The target was a ferritin family protein from Archaea.

Target sequence: MANLKELLEMALRAEIDSNRIYNEFSEKVKNALLKEKLRFLANEEAKHKVLIENIIKMKFPGEEINIPESTQVPLPEIKIEEKDPISKLLLQAMNVEKETSKFYSQIAEKLDYETGSLMRYLSSVEMSHYYFLEAEKEIAMRFEDYDQYFEMMHVGP

Starting minibinder sequence: NFIIEIIRRRMSYVRRQMRDGDPSPREMRALRRMLSALEAFLRFAARESGDGFDDDDADFDRDARDRARQ

Predicted starting complex, target first:
Amino acid sequence: MANLKELLEMALRAEIDSNRIYNEFSEKVKNALLKEKLRFLANEEAKHKVLIENIIKMKFPGEEINIPESTQVPLPEIKIEEKDPISKLLLQAMNVEKETSKFYSQIAEKLDYETGSLMRYLSSVEMSHYYFLEAEKEIAMRFEDYDQYFEMMHVGP
Amino acid sequence: NFIIEIIRRRMSYVRRQMRDGDPSPREMRALRRMLSALEAFLRFAARESGDGFDDDDADFDRDARDRARQ
Repeated sequence: MANLKELLEMALRAEIDSNRIYNEFSEKVKNALLKEKLRFLANEEAKHKVLIENIIKMKFPGEEINIPESTQVPLPEIKIEEKDPISKLLLQAMNVEKETSKFYSQIAEKLDYETGSLMRYLSSVEMSHYYFLEAEKEIAMRFEDYDQYFEMMHVGP
Repeated sequence: NFIIEIIRRRMSYVRRQMRDGDPSPREMRALRRMLSALEAFLRFAARESGDGFDDDDADFDRDARDRARQ
């Protein structure tokens, strides 16, 4: 089992990866409003990284921070493919947000109450992101349904 | 200090979302948990520092002005 410092270093990797993924999503999305919202989420993950760095500094002063590879983090992998509908990408992001929330809650249980409250805060933020992505996924699915309906009208008799 | 300033700005954002964001019941629960966690951190930080961390009036005034503009 990873020790507390290693768990927090895994959380740093999760935030770095999430920042990258949301930026990649934003570049794929053509809808200007969704693109802006995804960039907002990317910025949020960057701020989470800073907060977790401060938690590590509070708990392990003077120690070097060693950020593991993504394969060592117990969170789902997101795969972006050119042909994937936006709703599929949003569903993958939802799954990551929910699992990250659980992971951060588990880390919080291993911290003292003060620093643990910061991880509980981050756990709640990830759930807020989950609900946001769920709403956006519903919107994306409605556009995808419209395209499917339009194609049926043009198939002919 | 730097982390306390981050936390105070985040609390202001969360309060605006609760007030103006029209959150679903699940979203509201998440927002309330965020506030509870941030308040818990600030209570411990205030005990350790013992100085002018009590800045509720400034943050509250800003939130009230934001509501008036909405």

All structures and binding changes described here were computed, and none was confirmed by measurement.

## Round 1: Q17R

Under Q17R, the predicted affinity of the binder moved downward, and the starting design remained the current lead. Neither glutamine nor arginine at this helix 1 position made a lasting contact with the target. Binder Glu48 ceased to lie near the like-charged target Glu114, but the contacts did not explain the decline.

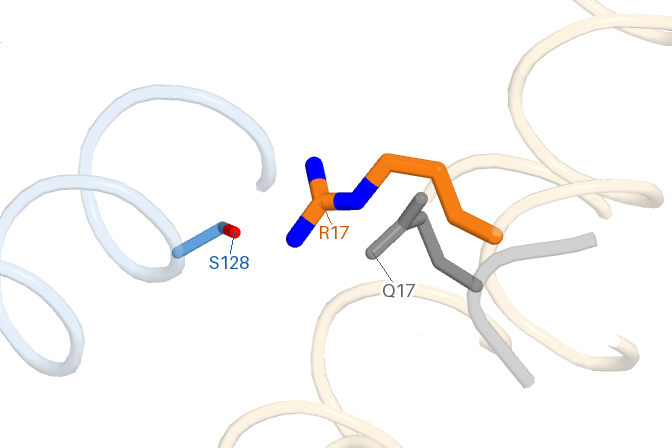
Q17R, with the old side chain in gray, the new one in orange and target Ser128 in blue. In every panel, a dashed line is a polar contact in that particular model; the text counts only contacts that most of the models share.

## Round 2: A45Y

The A45Y swap seemed to hurt predicted binding badly and was dropped. Binder Ala45, on helix 2, had only grazed target Glu114, and with tyrosine there the binder could not be placed reliably. The position probably lacked room for an aromatic ring.

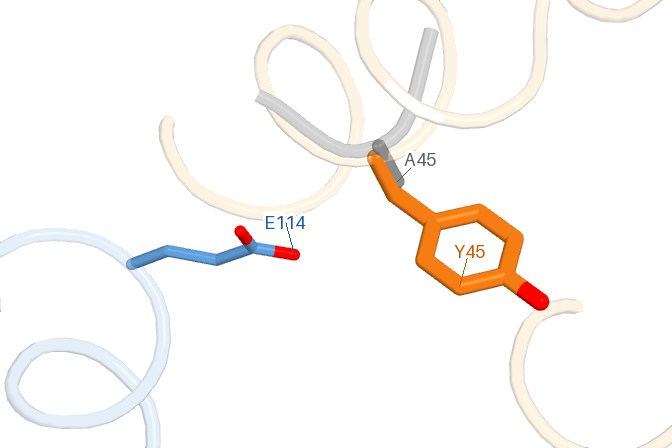
A45Y laid onto the earlier design's pose, with target Glu114.

## Round 3: R10E

Per the model, binding after R10E fell far below that of the current lead, so arginine was kept. On helix 1, binder Arg10 had formed a salt bridge with target Glu44 and had both hydrogen-bonded to and rested against target Tyr121. The glutamate variant had no dependable binding geometry, plausibly because charge reversal turned the attraction to Glu44 into repulsion.

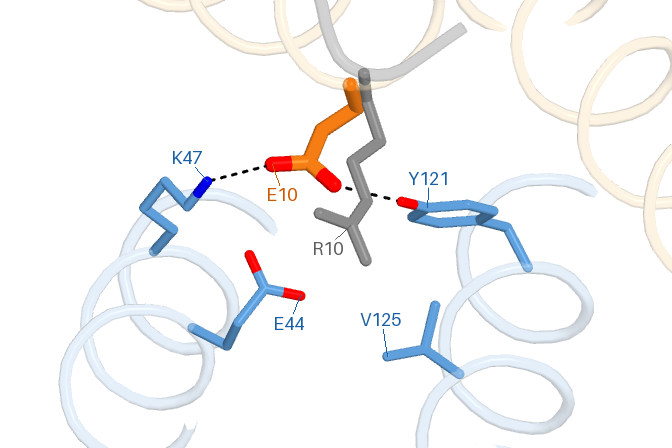
R10E with target Glu44, Lys47, Tyr121 and Val125.

## Round 4: F44H

Our calculations indicated that F44H was roughly neutral toward complex formation, and it was not adopted. Binder Phe44, on helix 2, lay against target Tyr113 and Glu114, and histidine kept both contacts. A smaller, more polar ring apparently covered this surface about as well.

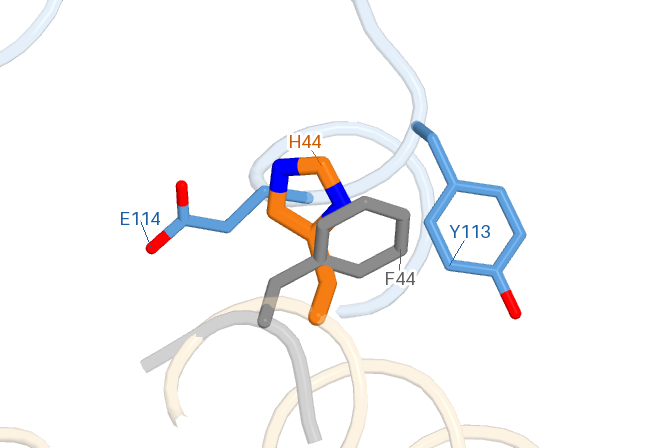
F44H with target Tyr113 and Glu114.

## Round 5: L38Y

Under L38Y, computed affinity dropped steeply, and leucine was retained. Binder Leu38, on helix 2, had leaned on target Tyr121, whereas the variant gave no well-defined complex. Binder Arg10, Met34 and Ala37 also gathered around that tyrosine, so a larger, hydroxyl-bearing ring may have crowded the cluster.

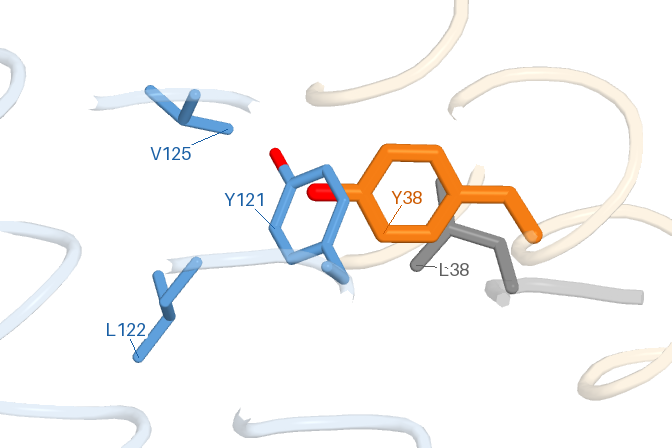
L38Y laid onto the earlier design's pose, with target Tyr121, Leu122 and Val125.

## Round 6: R10K

The R10K swap appeared to hurt modelled binding severely and was discarded. Although lysine preserved the positive charge, the binder's placement became uncertain. Charge alone therefore seemed insufficient. The flat guanidinium group of arginine, with its several hydrogen-bond donors, may have been needed to engage target Glu44 and Tyr121 together.

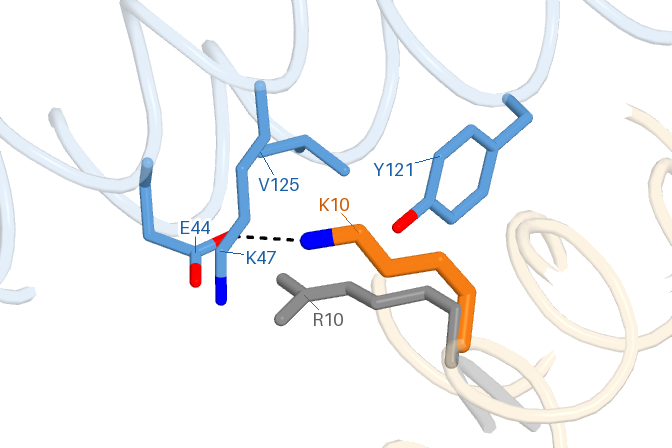
R10K with target Glu44, Lys47, Tyr121 and Val125.

## Round 7: F44W

Per the model, F44W moved binding sharply downward relative to the current lead, which stayed in place. Tryptophan kept the contacts with target Tyr113 and Glu114 and added a hydrogen bond to Glu114, while binder Glu48 no longer sat close to that acid. These seemingly favorable changes did not account for the loss, although the tolerance of histidine suggested that the larger ring was a poor fit.

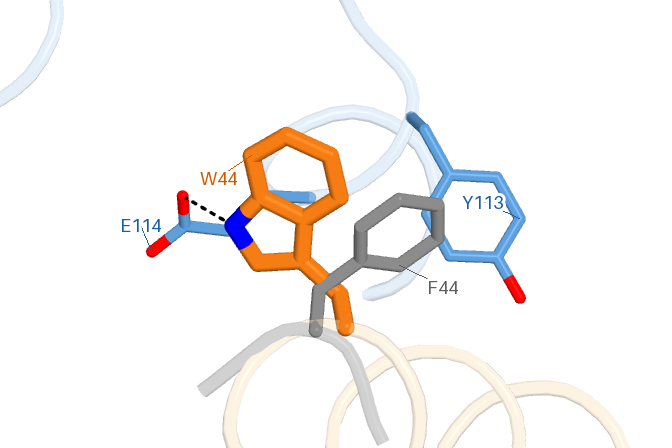
F44W with target Tyr113 and Glu114.

## Round 8: F41D

Our calculations indicated that F41D strongly disfavored complex formation, and it was rejected. Binder Phe41, on helix 2, had nestled against target Glu114 and Leu118, but no reliable arrangement emerged with aspartate. The swap probably removed nonpolar cover from Leu118 while bringing a negative charge toward Glu114.

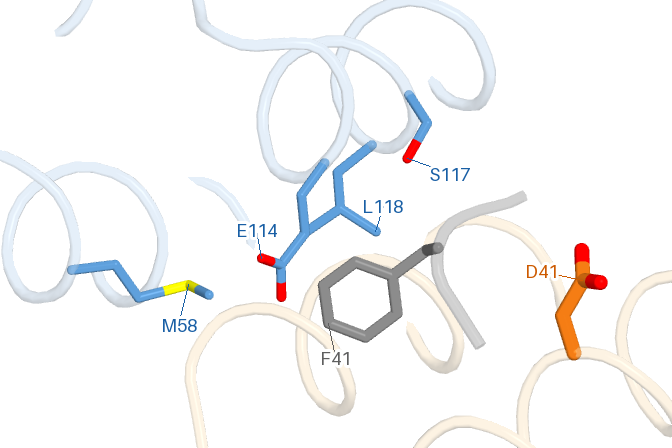
F41D laid onto the earlier design's pose, with target Met58, Glu114, Ser117 and Leu118.

## Round 9: F41L

Under F41L, predicted affinity fell a long way, so phenylalanine stayed. Leucine kept the position nonpolar, yet the binder again could not be positioned with confidence. Taken with the aspartate result, this suggested that the surface around target Glu114 and Leu118 required the size or flat shape of the ring as well as its hydrophobicity.

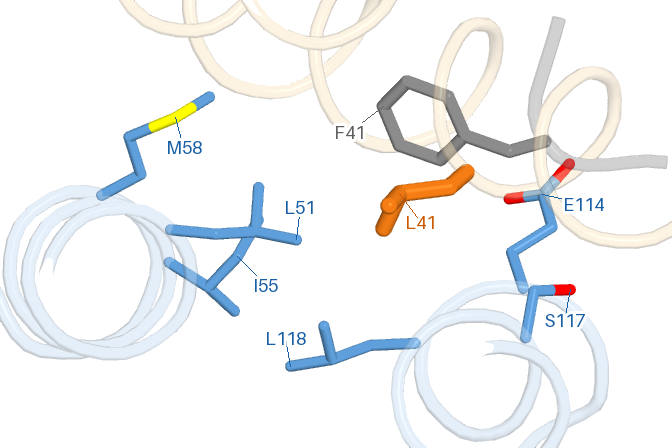
F41L with target Leu51, Ile55, Met58, Glu114, Ser117 and Leu118.

## Round 10: R26V

The R26V swap seemed to hurt computed binding and was not kept. Binder Arg26, on helix 2, had lain along target Tyr131 and formed a salt bridge with target Glu134. Valine still touched the tyrosine but could not pair with the acid, which pointed to the lost salt bridge as the likely cost.

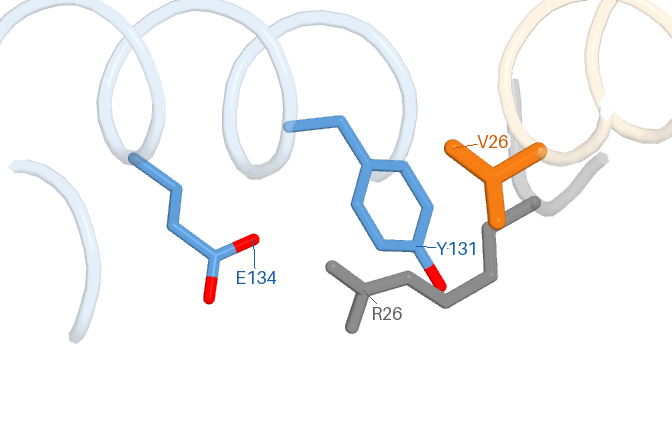
R26V with target Tyr131 and Glu134.

## Round 11: A40F

Per the model, binding after A40F was far weaker than for the current lead, which was left unchanged. Binder Ala40, on helix 2, had sat against target Tyr113, and the phenylalanine variant yielded no trustworthy complex. A long, rigid aromatic side chain may have been unable to fit beside that tyrosine.

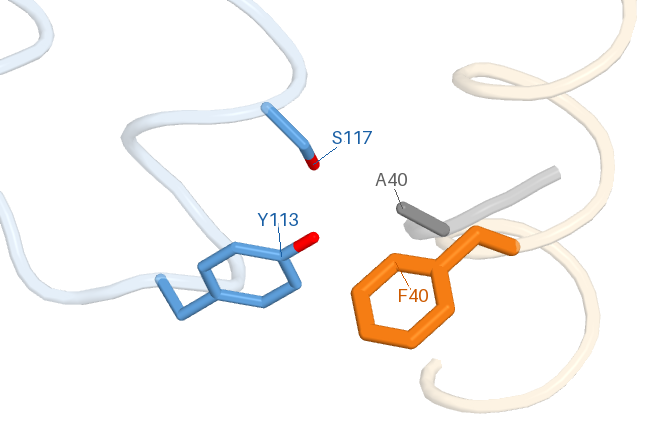
A40F laid onto the earlier design's pose, with target Tyr113 and Ser117.

## Round 12: A30L

Our calculations indicated that A30L favored complex formation, and this variant became the current lead. On helix 2, binder Ala30 had reached only target Ser128, whereas leucine also met Ser124, Met127 and Tyr131. Elsewhere, binder Ile3 gained contact with target Asn54, and binder Ala37 lost contact with target Arg120. Leucine probably filled space that alanine had left open, with the methionine and the tyrosine ring offering suitable nonpolar partners.

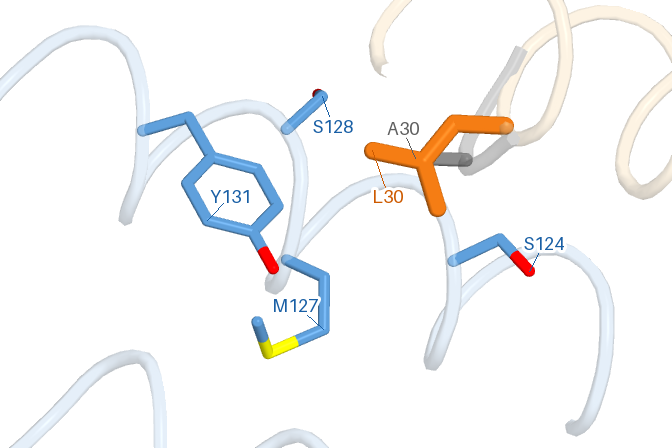
A30L with target Ser124, Met127, Ser128 and Tyr131.

## Round 13: R10T

Under R10T, modelled affinity declined sharply, and the swap was set aside. In the current lead, binder Arg10 held target Glu44 and Tyr121 despite lying near the positive charge of target Lys47. Threonine would have avoided that repulsion, but it left the binding mode unresolved, presumably because a short, neutral side chain could not replace those interactions.

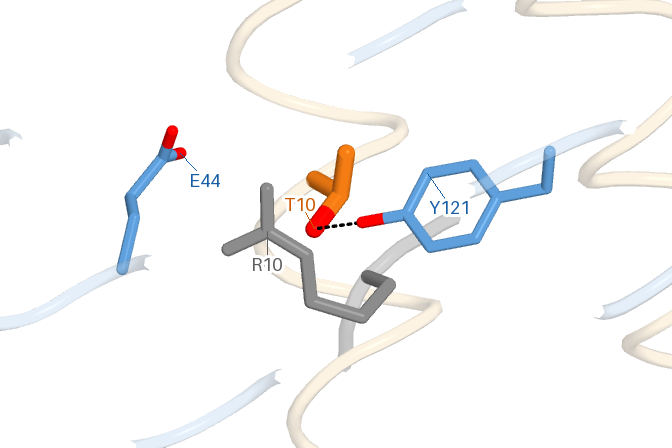
R10T with target Glu44 and Tyr121.

## Round 14: F2L

The F2L swap seemed to do little to predicted binding and was not carried forward. Binder Phe2, on helix 1, had rested on target Val50, while leucine only brushed target Asn54. Binder Arg47 gained a salt bridge with target Glu114, and binder Ala40 and Phe41 lost contact with target Tyr113 and Glu114, respectively. These shifts may have offset one another, or position 2 may have contributed little.

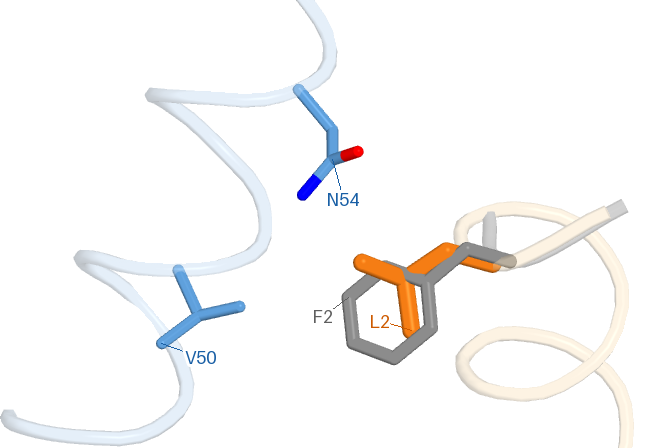
F2L with target Val50 and Asn54.

## Round 15: A40I

Per the model, binding after A40I moved upward, and the design carrying A30L/A40I became the current lead. Where alanine had touched only target Tyr113, isoleucine also reached Glu114 and Ser117. The binder backbone at Ala37 and Phe41 gained hydrogen bonds to target Ser117, and binder Phe44 met target Met58. Contacts from binder Ile7 to target Leu118 and from binder Phe41 to target Glu114 were lost. A compact, β-branched side chain apparently fitted where phenylalanine had not, and may have seated helix 2 more snugly.

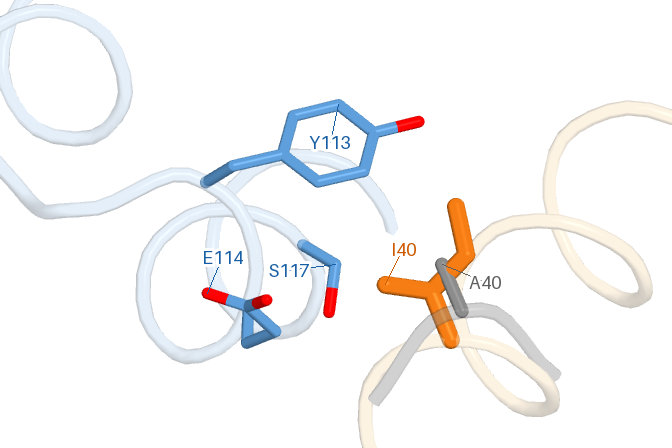
A40I with target Tyr113, Glu114 and Ser117.

## Round 16: A37L

Our calculations indicated that A37L disfavored complex formation, so alanine remained at this helix 2 position. Leucine preserved the backbone hydrogen bond to target Ser117 and the contacts with Ser117 and Tyr121, and also reached Arg120. Binder Arg33 gained a hydrogen bond to target Ser124, and binder Phe44 touched target Thr115. The added contacts did not explain the decline, though crowding was one possible cause.

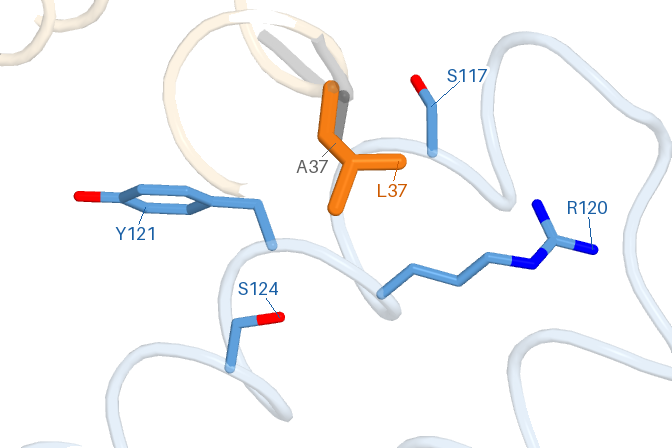
A37L with target Ser117, Arg120, Tyr121 and Ser124.

## Round 17: M34Q

Under M34Q, predicted affinity hardly moved, and the current lead kept its methionine on helix 2. Glutamine maintained contact with target Tyr121, Ser124 and Val125, and hydrogen-bonded to Ser128 and to both the side chain and backbone of Ser124. Binder Tyr13 gained contact with target Phe40, while binder Leu30 traded its packing against the two serines for a backbone hydrogen bond to Ser124. That lost packing and the cost of burying a polar amide may have cancelled the gains.

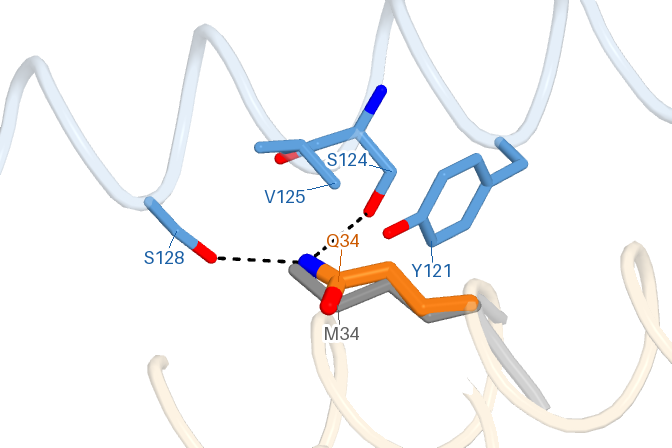
M34Q with target Tyr121, Ser124, Val125 and Ser128.

## Round 18: R26Y

The R26Y swap appeared to hurt modelled binding and was dropped. Tyrosine made no persistent contact with the target, giving up both the salt bridge to Glu134 and the packing against Tyr131. As with valine, the result suggested that this site preferred a long, positively charged side chain.

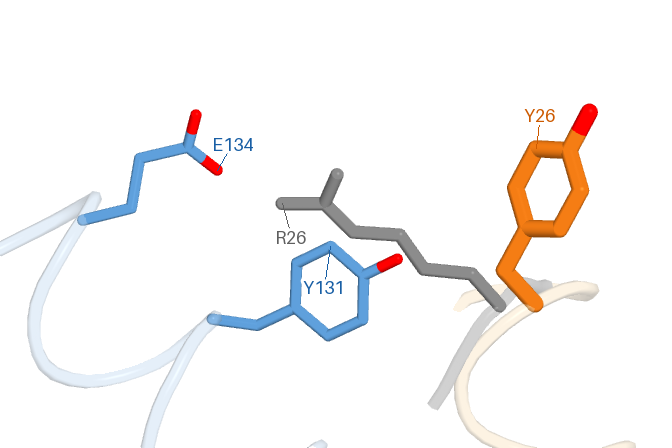
R26Y with target Tyr131 and Glu134.

## Round 19: I40M

Per the model, binding after I40M fell far below that of the current lead, and isoleucine was retained. Methionine kept contact with target Glu114 but lost Tyr113 and Ser117, and the backbone hydrogen bond from binder Phe41 to target Ser117 disappeared. Like phenylalanine, methionine extends farther than isoleucine and lacks its β-branch, so shape seemed to matter more here than added nonpolar bulk.

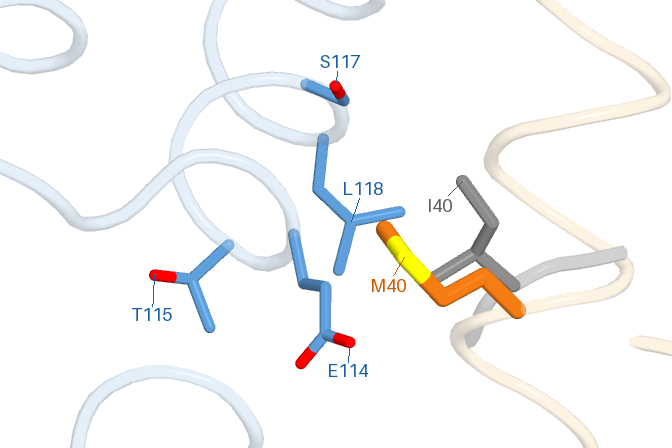
I40M, with the old binder laid onto the new pose, and target Glu114, Thr115, Ser117 and Leu118.

## The resulting design

The best design overall carried A30L/A40I. It was predicted to bind far better than the starting design, and its interface was modelled with confidence.

Final sequence: NFIIEIIRRRMSYVRRQMRDGDPSPREMRLLRRMLSALEIFLRFAARESGDGFDDDDADFDRDARDRARQ

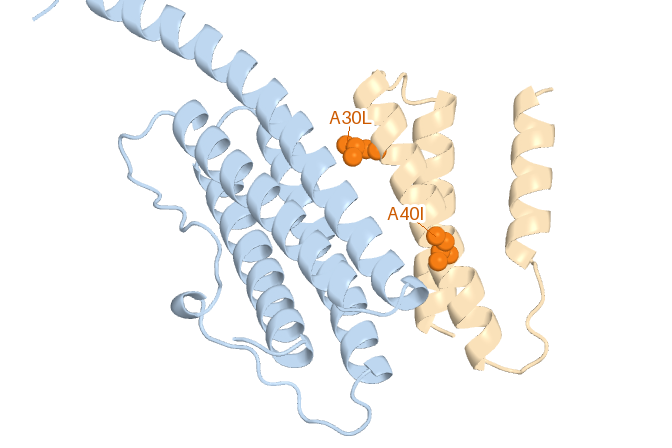
The whole final complex, with the target in pale blue, the binder in pale orange and the A30L/A40I side chains as orange spheres.

## What the predictions favored

The predictions favored a largely nonpolar face on binder helix 2, laid along the target from Tyr113 to Tyr131 and supported by salt bridges. Binder Arg10 paired with target Glu44 and hydrogen-bonded to Tyr121, and even lysine could not replace it. Binder Arg26 paired with target Glu134, with a smaller penalty for replacement. Binder Arg47 paired with target Glu114 in the final complex, although that position was never varied.

Along the binder's nonpolar face, the preferred residues were leucine at 30, against target Met127 and Tyr131, and isoleucine at 40, against target Tyr113 and Ser117. Binder Ala37 and Leu38 suited the space beside target Tyr121, and binder Phe41 supplied a ring against target Met58, Thr115 and Leu118. Other binder positions were more forgiving, accepting leucine at 2, glutamine at 34 and histidine at 44 with little change.

The predictions argued against replacing the binder's arginines at 10 and 26, enlarging positions 37, 38, 44 or 45 with the bulky residues tried, placing phenylalanine or methionine at 40, and removing the ring at 41. Extra contacts or hydrogen bonds did not by themselves raise computed affinity, which improved where a branched nonpolar side chain appeared to match the space available.